Nanobody edits against an Acinetobacter johnsonii SWIM zinc finger family protein

Target sequence: MSSLINFLSRFSNATLQRSLSYAKHIDRETIEFFEENDDVTMYAQIEGTDYYDTAITYNLKKDRLIDDDCTCPVGYNCKHAAALARLFFQEYRQEFQQRYADSQS

Starting nanobody, numbered sequentially along the chain: QVQLVESGGGLVRTGGSLRLSCAASGSIYHRHRRKWYRQAPGLQREWIATIGLGRRRKYASSVEGRFTGSRENEETVYLYLNNLEPEDTAVYYCEVVDFLLGVSYWGQGTQVTVSS

Here is the predicted structure of the unmutated complex.
């Protein structure tokens, strides 16, 4: 609970609240990951008024979000990025951290 | 498939300005992240700018404040080079990052030469 709250702390409470309704609008067939150095960028298309290209960047070493980007009018720190970040924490972070820990041994 | 052409390089005096262009062609259904690199003679290729999917712009410290990236549309981004110095002399490359395919594409580069 508190680790999810810390993970999402770059987003305002209002943004986080509104992001809850967008979980169902993430097009899971478009989810892709781009890895570079210790960074993992998660991309997906998210349906709102239009379809938005949304990306978040997670640093494996620091175990935190370091950037986000979205084609919506807000551009970043938006509810779409927050929804994608929540999904990453809930469903993908543990796998990436496990692989990272394994690579350190 | 995406093909990528950089252009806008040339010879300028110290203190001059140029606008580089990175034009992608092909079927474009979503935006691509664009990254600018340069390679000076005898040096390794260095990252200098990232033009994100939306409003996100990032720059290397060596060029921050002097170089500005912008997106015209899905196909074309620009890099504005201001207050150029002889040390900015390099071939400038654009990388198109296609997150949906998990690949990237590179152009041929465009030469920038800054005279004293």
């Amino acid at each position: 609970m508190s680790s999810l709250i810390n993970f999402l702390s770059r987003f305002s409470n209002a943004t986080l609240q509104r992001s809850l309704s967008y979980a169902k609008h993430i097009d899971r067939e478009t989810i892709e990951f781009f890895e570079e150095n210790d960074d993992v960028t998660m991309y997906a298309q998210i349906e709102g008024t239009d379809y938005y290209d949304t990306a978040i960047t997670y640093n494996l070493k620091k175990d935190r979000l370091i950037d986000d980007d979205c084609t919506c009018p807000v551009g970043y720190n938006c509810k779409h990025a927050a929804a994608l970040a929540r999904l990453f924490f809930q469903e993908y972070r543990q796998e990436f951290q496990q692989r990272y820990a394994d690579s350190q041994s | 498939q995406v093909q990528l052409v950089e252009s806008g390089g040339g010879l300028v005096r110290t203190g001059g300005s140029l606008r580089l262009s990175c034009a992608a062609s092909g079927s474009i259904y979503h935006r691509h992240r664009r990254k600018w690199y340069r390679q000076a003679p005898g040096l390794q290729r260095e990252w200098i700018a990232t033009i994100g999917l939306g409003r996100r712009r990032k720059y290397a410290s060596s060029v921050e404040g002097r170089f500005t990236g912008s997106r015209e549309n899905e196909e074309t981004v620009y890099l504005y080079l201001n207050n150029l110095e002889p040390e900015d002399t390099a071939v400038y490359y654009c990388e198109v990052v296609d997150f949906l395919l998990g690949v990237s594409y590179w152009g041929q580069g465009t030469q920038v030469t800054v005279s004293s």

All structures and binding outcomes here were computed, not measured.

1. Honestly, the K58E mutant looked like a step backward in predicted binding. The edit reversed a charge in CDR2, but neither version could be placed reliably on the target, so no contact explained the result. The starting design remained the incumbent.

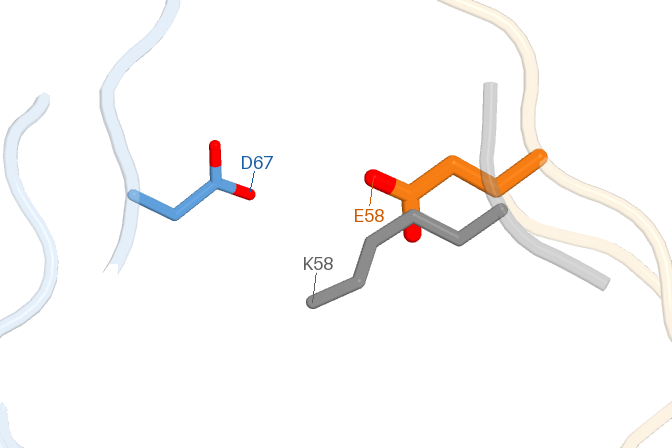
K58E near target Asp67, with the old side chain gray, the new one orange and target residues blue. In every panel, a dashed line is a polar contact in that particular model; some don't hold up in repeat predictions, and the text doesn't count them.

2. The K35T+F99Y+L100R variant was a far stronger predicted binder and became the incumbent. A defined pose emerged: in CDR3, Tyr99 lay against target Phe34, Thr41, Tyr43 and Ala55, and Arg100 against target Tyr43. Thr35 in CDR1 made no consistent contact. A tyrosine ring plausibly suited this partly aromatic strand surface, though no edit could be credited alone.

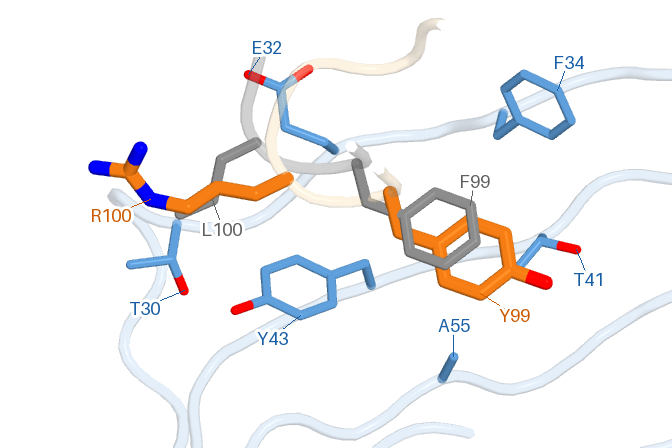
F99Y+L100R with target Phe34, Thr41, Tyr43 and Ala55.

3. The K58E variant, made on the new incumbent, probably bound far less strongly, according to the prediction. Lys58 had formed a salt bridge with target Asp67, and the mutant had no dependable pose. Glutamate likely turned that attraction into repulsion.

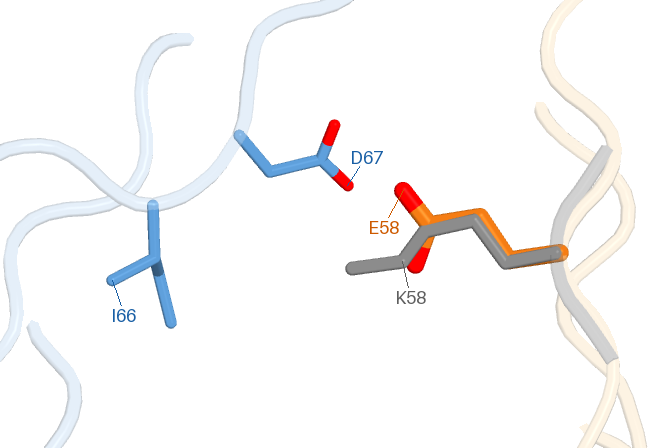
K58E laid onto the earlier design's pose, with target Ile66 and Asp67.

4. The G102A+V103A variant was a keeper, predicted to bind better, and took over as incumbent. Before and after, CDR3 position 102 only grazed target Phe33 and Phe34, and position 103 only grazed Phe34. These contacts did not explain the gain; a change in loop flexibility was one possibility.

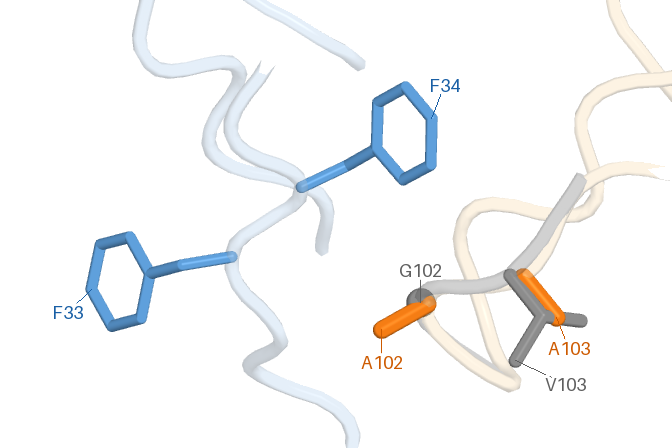
G102A+V103A with target Phe33 and Phe34.

5. The binder with R33G+R56Q+Y99L fell far below the incumbent in predicted binding, and its pose became uncertain. Arg33 in CDR1 had paired with target Glu36. Arg56 in CDR2, although near the target's positive Arg10, had bridged to Asp67 and Asp68, hydrogen-bonded to the Asp68 backbone and rested against Asp69 and Tyr76. Both charges went at once with the Tyr99 ring, so their costs could not be separated.

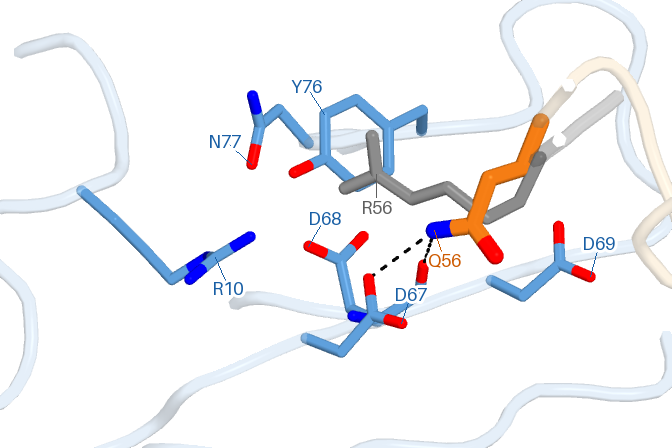
R56Q with target Arg10, Asp67, Asp68, Asp69 and Tyr76.

6. Honestly, the R33K mutant looked like a setback in the prediction. Arg33's salt bridge with target Glu36 disappeared, and Lys33 found no stable partner. Charge alone seemed insufficient, perhaps because the pairing needed arginine's longer reach and broad guanidinium group.

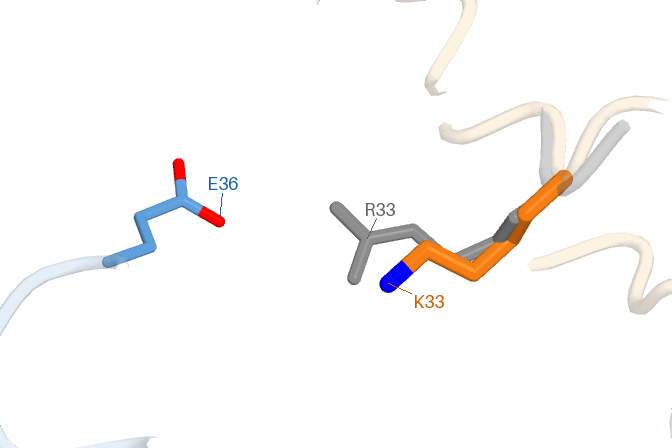
R33K with target Glu36.

7. The L53I variant was a stronger predicted binder and replaced the incumbent. Like leucine, Ile53 in CDR2 sat against target Asp53 and Asp69, with a backbone hydrogen bond to Asp69. The difference lay nearby, where binder Arg55 and Arg56 each gained a backbone hydrogen bond to Asp69. The beta-branched side chain may have shaped the loop to meet this aspartate better.

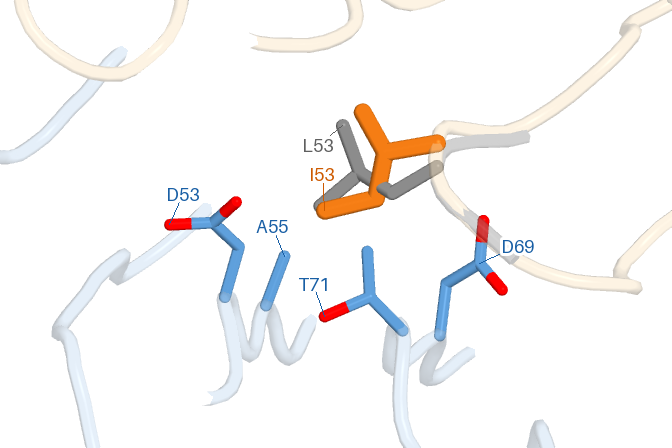
L53I with target Asp53, Ala55, Asp69 and Thr71.

8. The R33K+R55K+K58E variant probably bound much more weakly, as modelled, and lacked a reliable pose. Besides bonding to target Asp69, Arg55 had leaned on target Pro73 and Gly75 and hydrogen-bonded to the Pro73 backbone. The other two edits had each already hurt alone, plausibly by breaking salt bridges to target Glu36 and Asp67, so the effect of Lys55 stayed unknown.

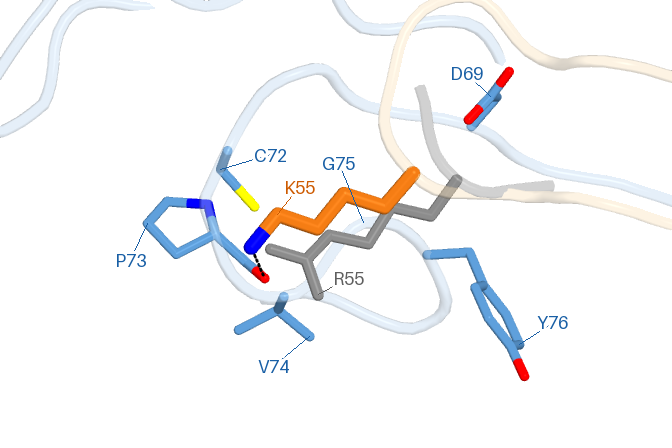
R55K with target Asp69, Pro73, Val74 and Gly75.

9. The V97D variant was one to drop, with far worse predicted binding. Val97 in CDR3 had rested on target Phe34; Asp97 still did, but brought a negative charge close to target Glu36. Binder Tyr99, Arg100 and Ser104 lost contact with target Ala55, Tyr43 and Phe34, respectively, while Ile53 newly reached Tyr43. Repulsion, together with a charge placed against an aromatic ring, likely displaced CDR3.

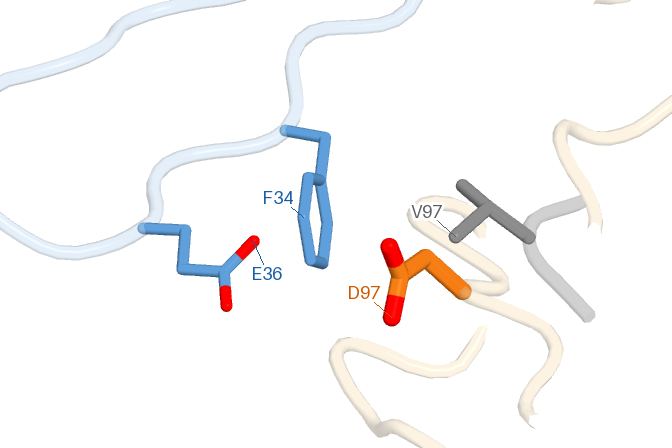
V97D with target Phe34 and Glu36.

10. The binder with G54L+R55A+S104M badly underperformed the incumbent in the prediction and could not be placed with confidence. Gly54 had made a backbone hydrogen bond to target Asp69, and Ser104 had touched target Phe34. Larger side chains may have crowded these sites, while alanine lacked Arg55's reach toward the target's Pro73 loop. No single cause was isolated.

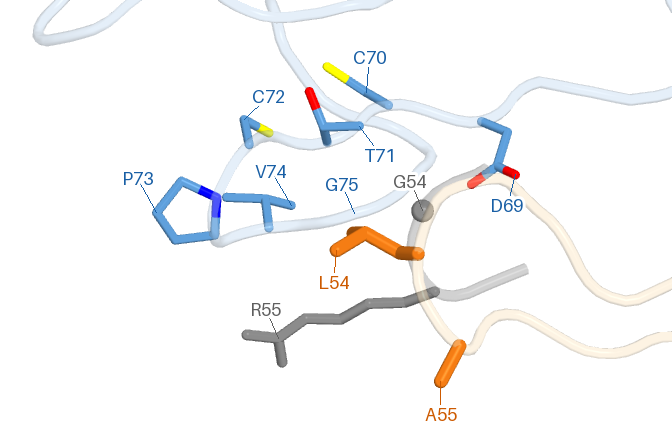
G54L+R55A laid onto the earlier design's pose, with target Asp69, Thr71, Pro73 and Gly75.

11. Honestly, the R33S mutant looked like a large step backward in predicted binding. Short, neutral Ser33 held no lasting contact in place of the salt bridge to target Glu36, and binder Tyr99 slipped off target Ala55. Together with the lysine result, this suggested that both length and charge mattered at position 33.

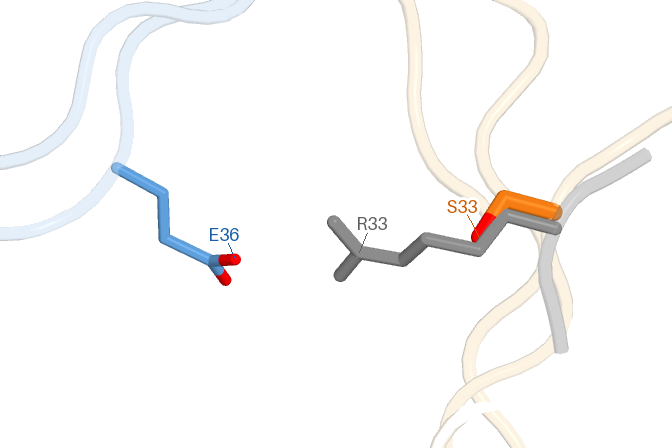
R33S with target Glu36.

12. The I53R+R55F+R100L variant was a far weaker predicted binder than the incumbent, with no trustworthy pose. Arg53 offered a positive charge near target Asp53 and Asp69, but gave up isoleucine's compact shape. Phenylalanine at 55 had no side-chain hydrogen-bond donor, and Leu100 replaced the arginine that lay on target Tyr43. Any of these could have contributed.

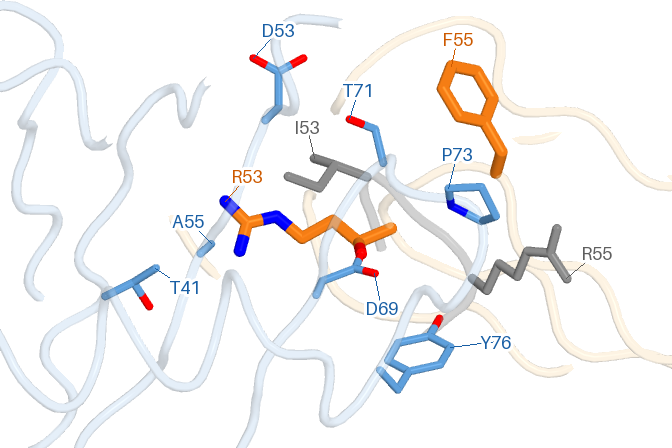
I53R+R55F with target Asp53, Asp69, Thr71 and Pro73.

13. The G52A+G54S variant probably bound far less tightly, by the prediction. Ala52, like glycine, only brushed target Asp69. Ser54 kept the backbone bond to Asp69, added another hydrogen bond to it and touched target Gly75, while Ile53 reached target Thr71. However, binder Arg55 lost its hydrogen bonds to Asp69 and Pro73 and its contact with Gly75. Replacing the glycines seemingly reshaped CDR2 at a cost that the new contacts did not repay.

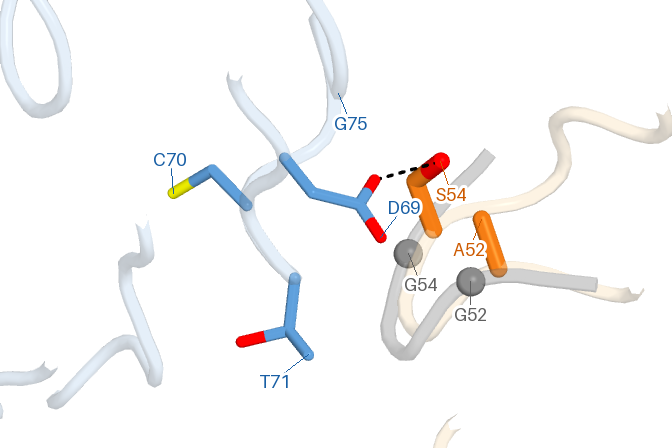
G52A+G54S with target Asp69, Cys70, Thr71 and Gly75.

14. The I53V+K58F+E95N variant was a discard: predicted binding was far worse, and the pose was unresolved. Valine trimmed the side chain lying against target Asp53 and Asp69, and Phe58 could not form a salt bridge with target Asp67. Asn95 in CDR3 removed a negative charge near target Glu36, but any benefit was hidden in the combination.

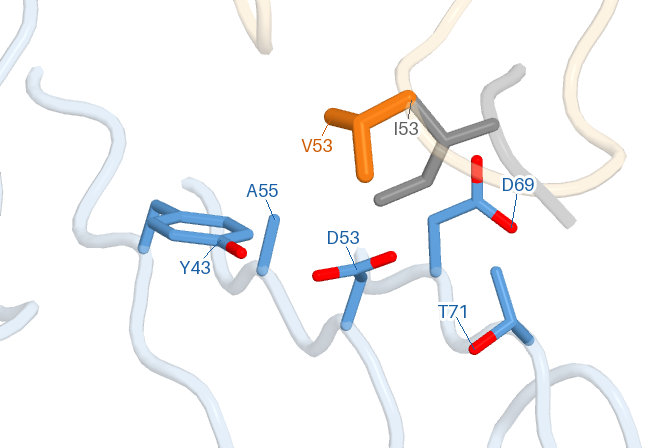
I53V with target Tyr43, Asp53, Ala55 and Asp69.

15. The binder with R56Y+E95N+A103L trailed the incumbent by a wide predicted margin, without a credible pose. Tyrosine could not reproduce Arg56's salt bridges to target Asp67 and Asp68, and Leu103 added bulk where alanine had only skimmed target Phe34. Removing like charges near target Arg10 and Glu36 did not rescue the combination.

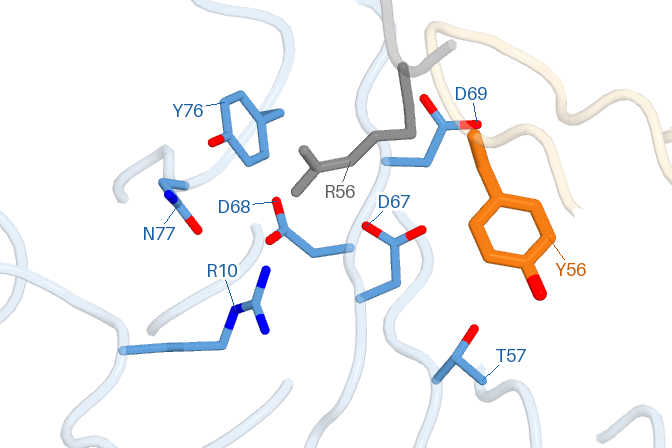
R56Y with target Arg10, Asp67, Asp68, Asp69 and Tyr76.

16. Honestly, the R33Y+S104F mutant looked like a major loss in predicted binding, and no firm pose emerged. Tyr33 lacked the charge to pair with target Glu36, which fitted the earlier losses at this position. Phe104 put a large ring where serine had met target Phe34, but its own effect was not resolved.

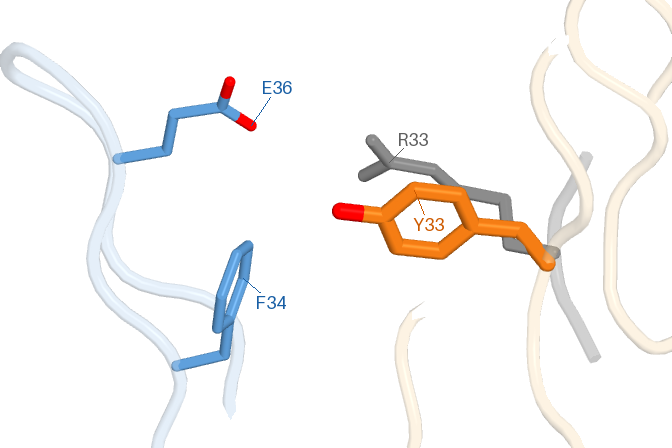
R33Y with target Phe34 and Glu36.

17. The A103P variant was a much weaker predicted binder than the incumbent and had no well-defined placement. Ala103's marginal contact with target Phe34 did not account for so large a loss. Proline restricts the backbone and lacks an amide hydrogen, so it may have distorted CDR3.

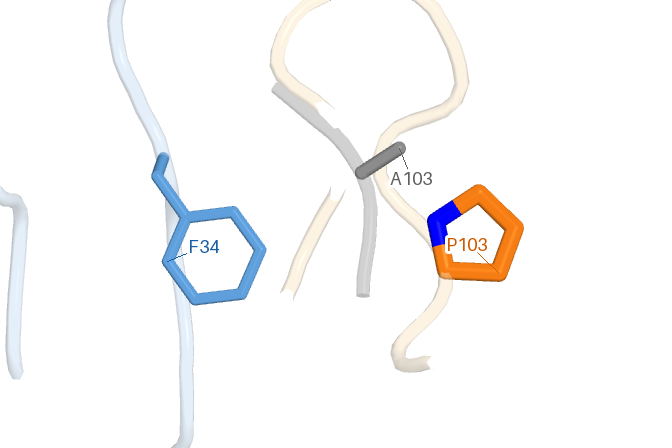
A103P laid onto the earlier design's pose, with target Phe34.

The best design overall was mutant 7, carrying K35T+L53I+F99Y+L100R+G102A+V103A. It was predicted to bind far better than the start, with moderate confidence in its interface.

Final sequence: QVQLVESGGGLVRTGGSLRLSCAASGSIYHRHRRTWYRQAPGLQREWIATIGIGRRRKYASSVEGRFTGSRENEETVYLYLNNLEPEDTAVYYCEVVDYRLAASYWGQGTQVTVSS

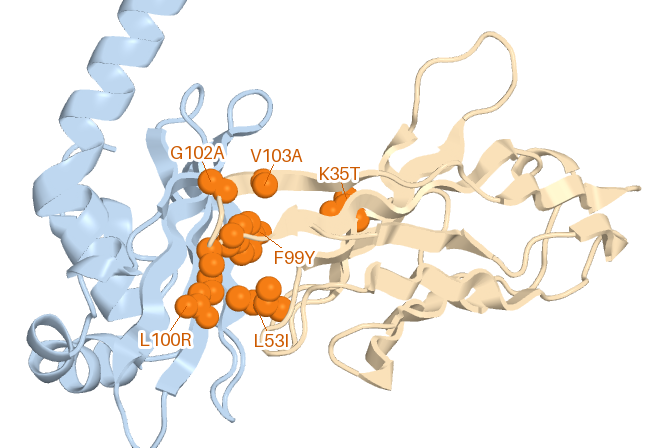
The final complex, with the target pale blue, the binder pale orange and side chains that differ from the start as orange spheres.

The predictions favored a positive CDR2 facing the target's acidic run from Asp67 to Asp69. Binder Arg56 paired with Asp67 and Asp68, Lys58 paired with Asp67, and Arg55 reached the target's Pro73 loop. The backbone of binder residues 53 to 56 hydrogen-bonded to Asp69, with isoleucine preferred over leucine at 53 and glycines retained at 52 and 54. In CDR1, Arg31 rested on target Thr71, and target Glu36 was best served by arginine at 33.

On the strand surface around target Phe34 and Tyr43, the favored CDR3 offered nonpolar Val97, aromatic Tyr99, long Arg100 and small residues at 102 to 104, although much of this was tested only in combination. The predictions argued against acidic residues at binder positions 58 and 97, lysine or serine at 33, proline at 103, and replacing both CDR2 glycines together.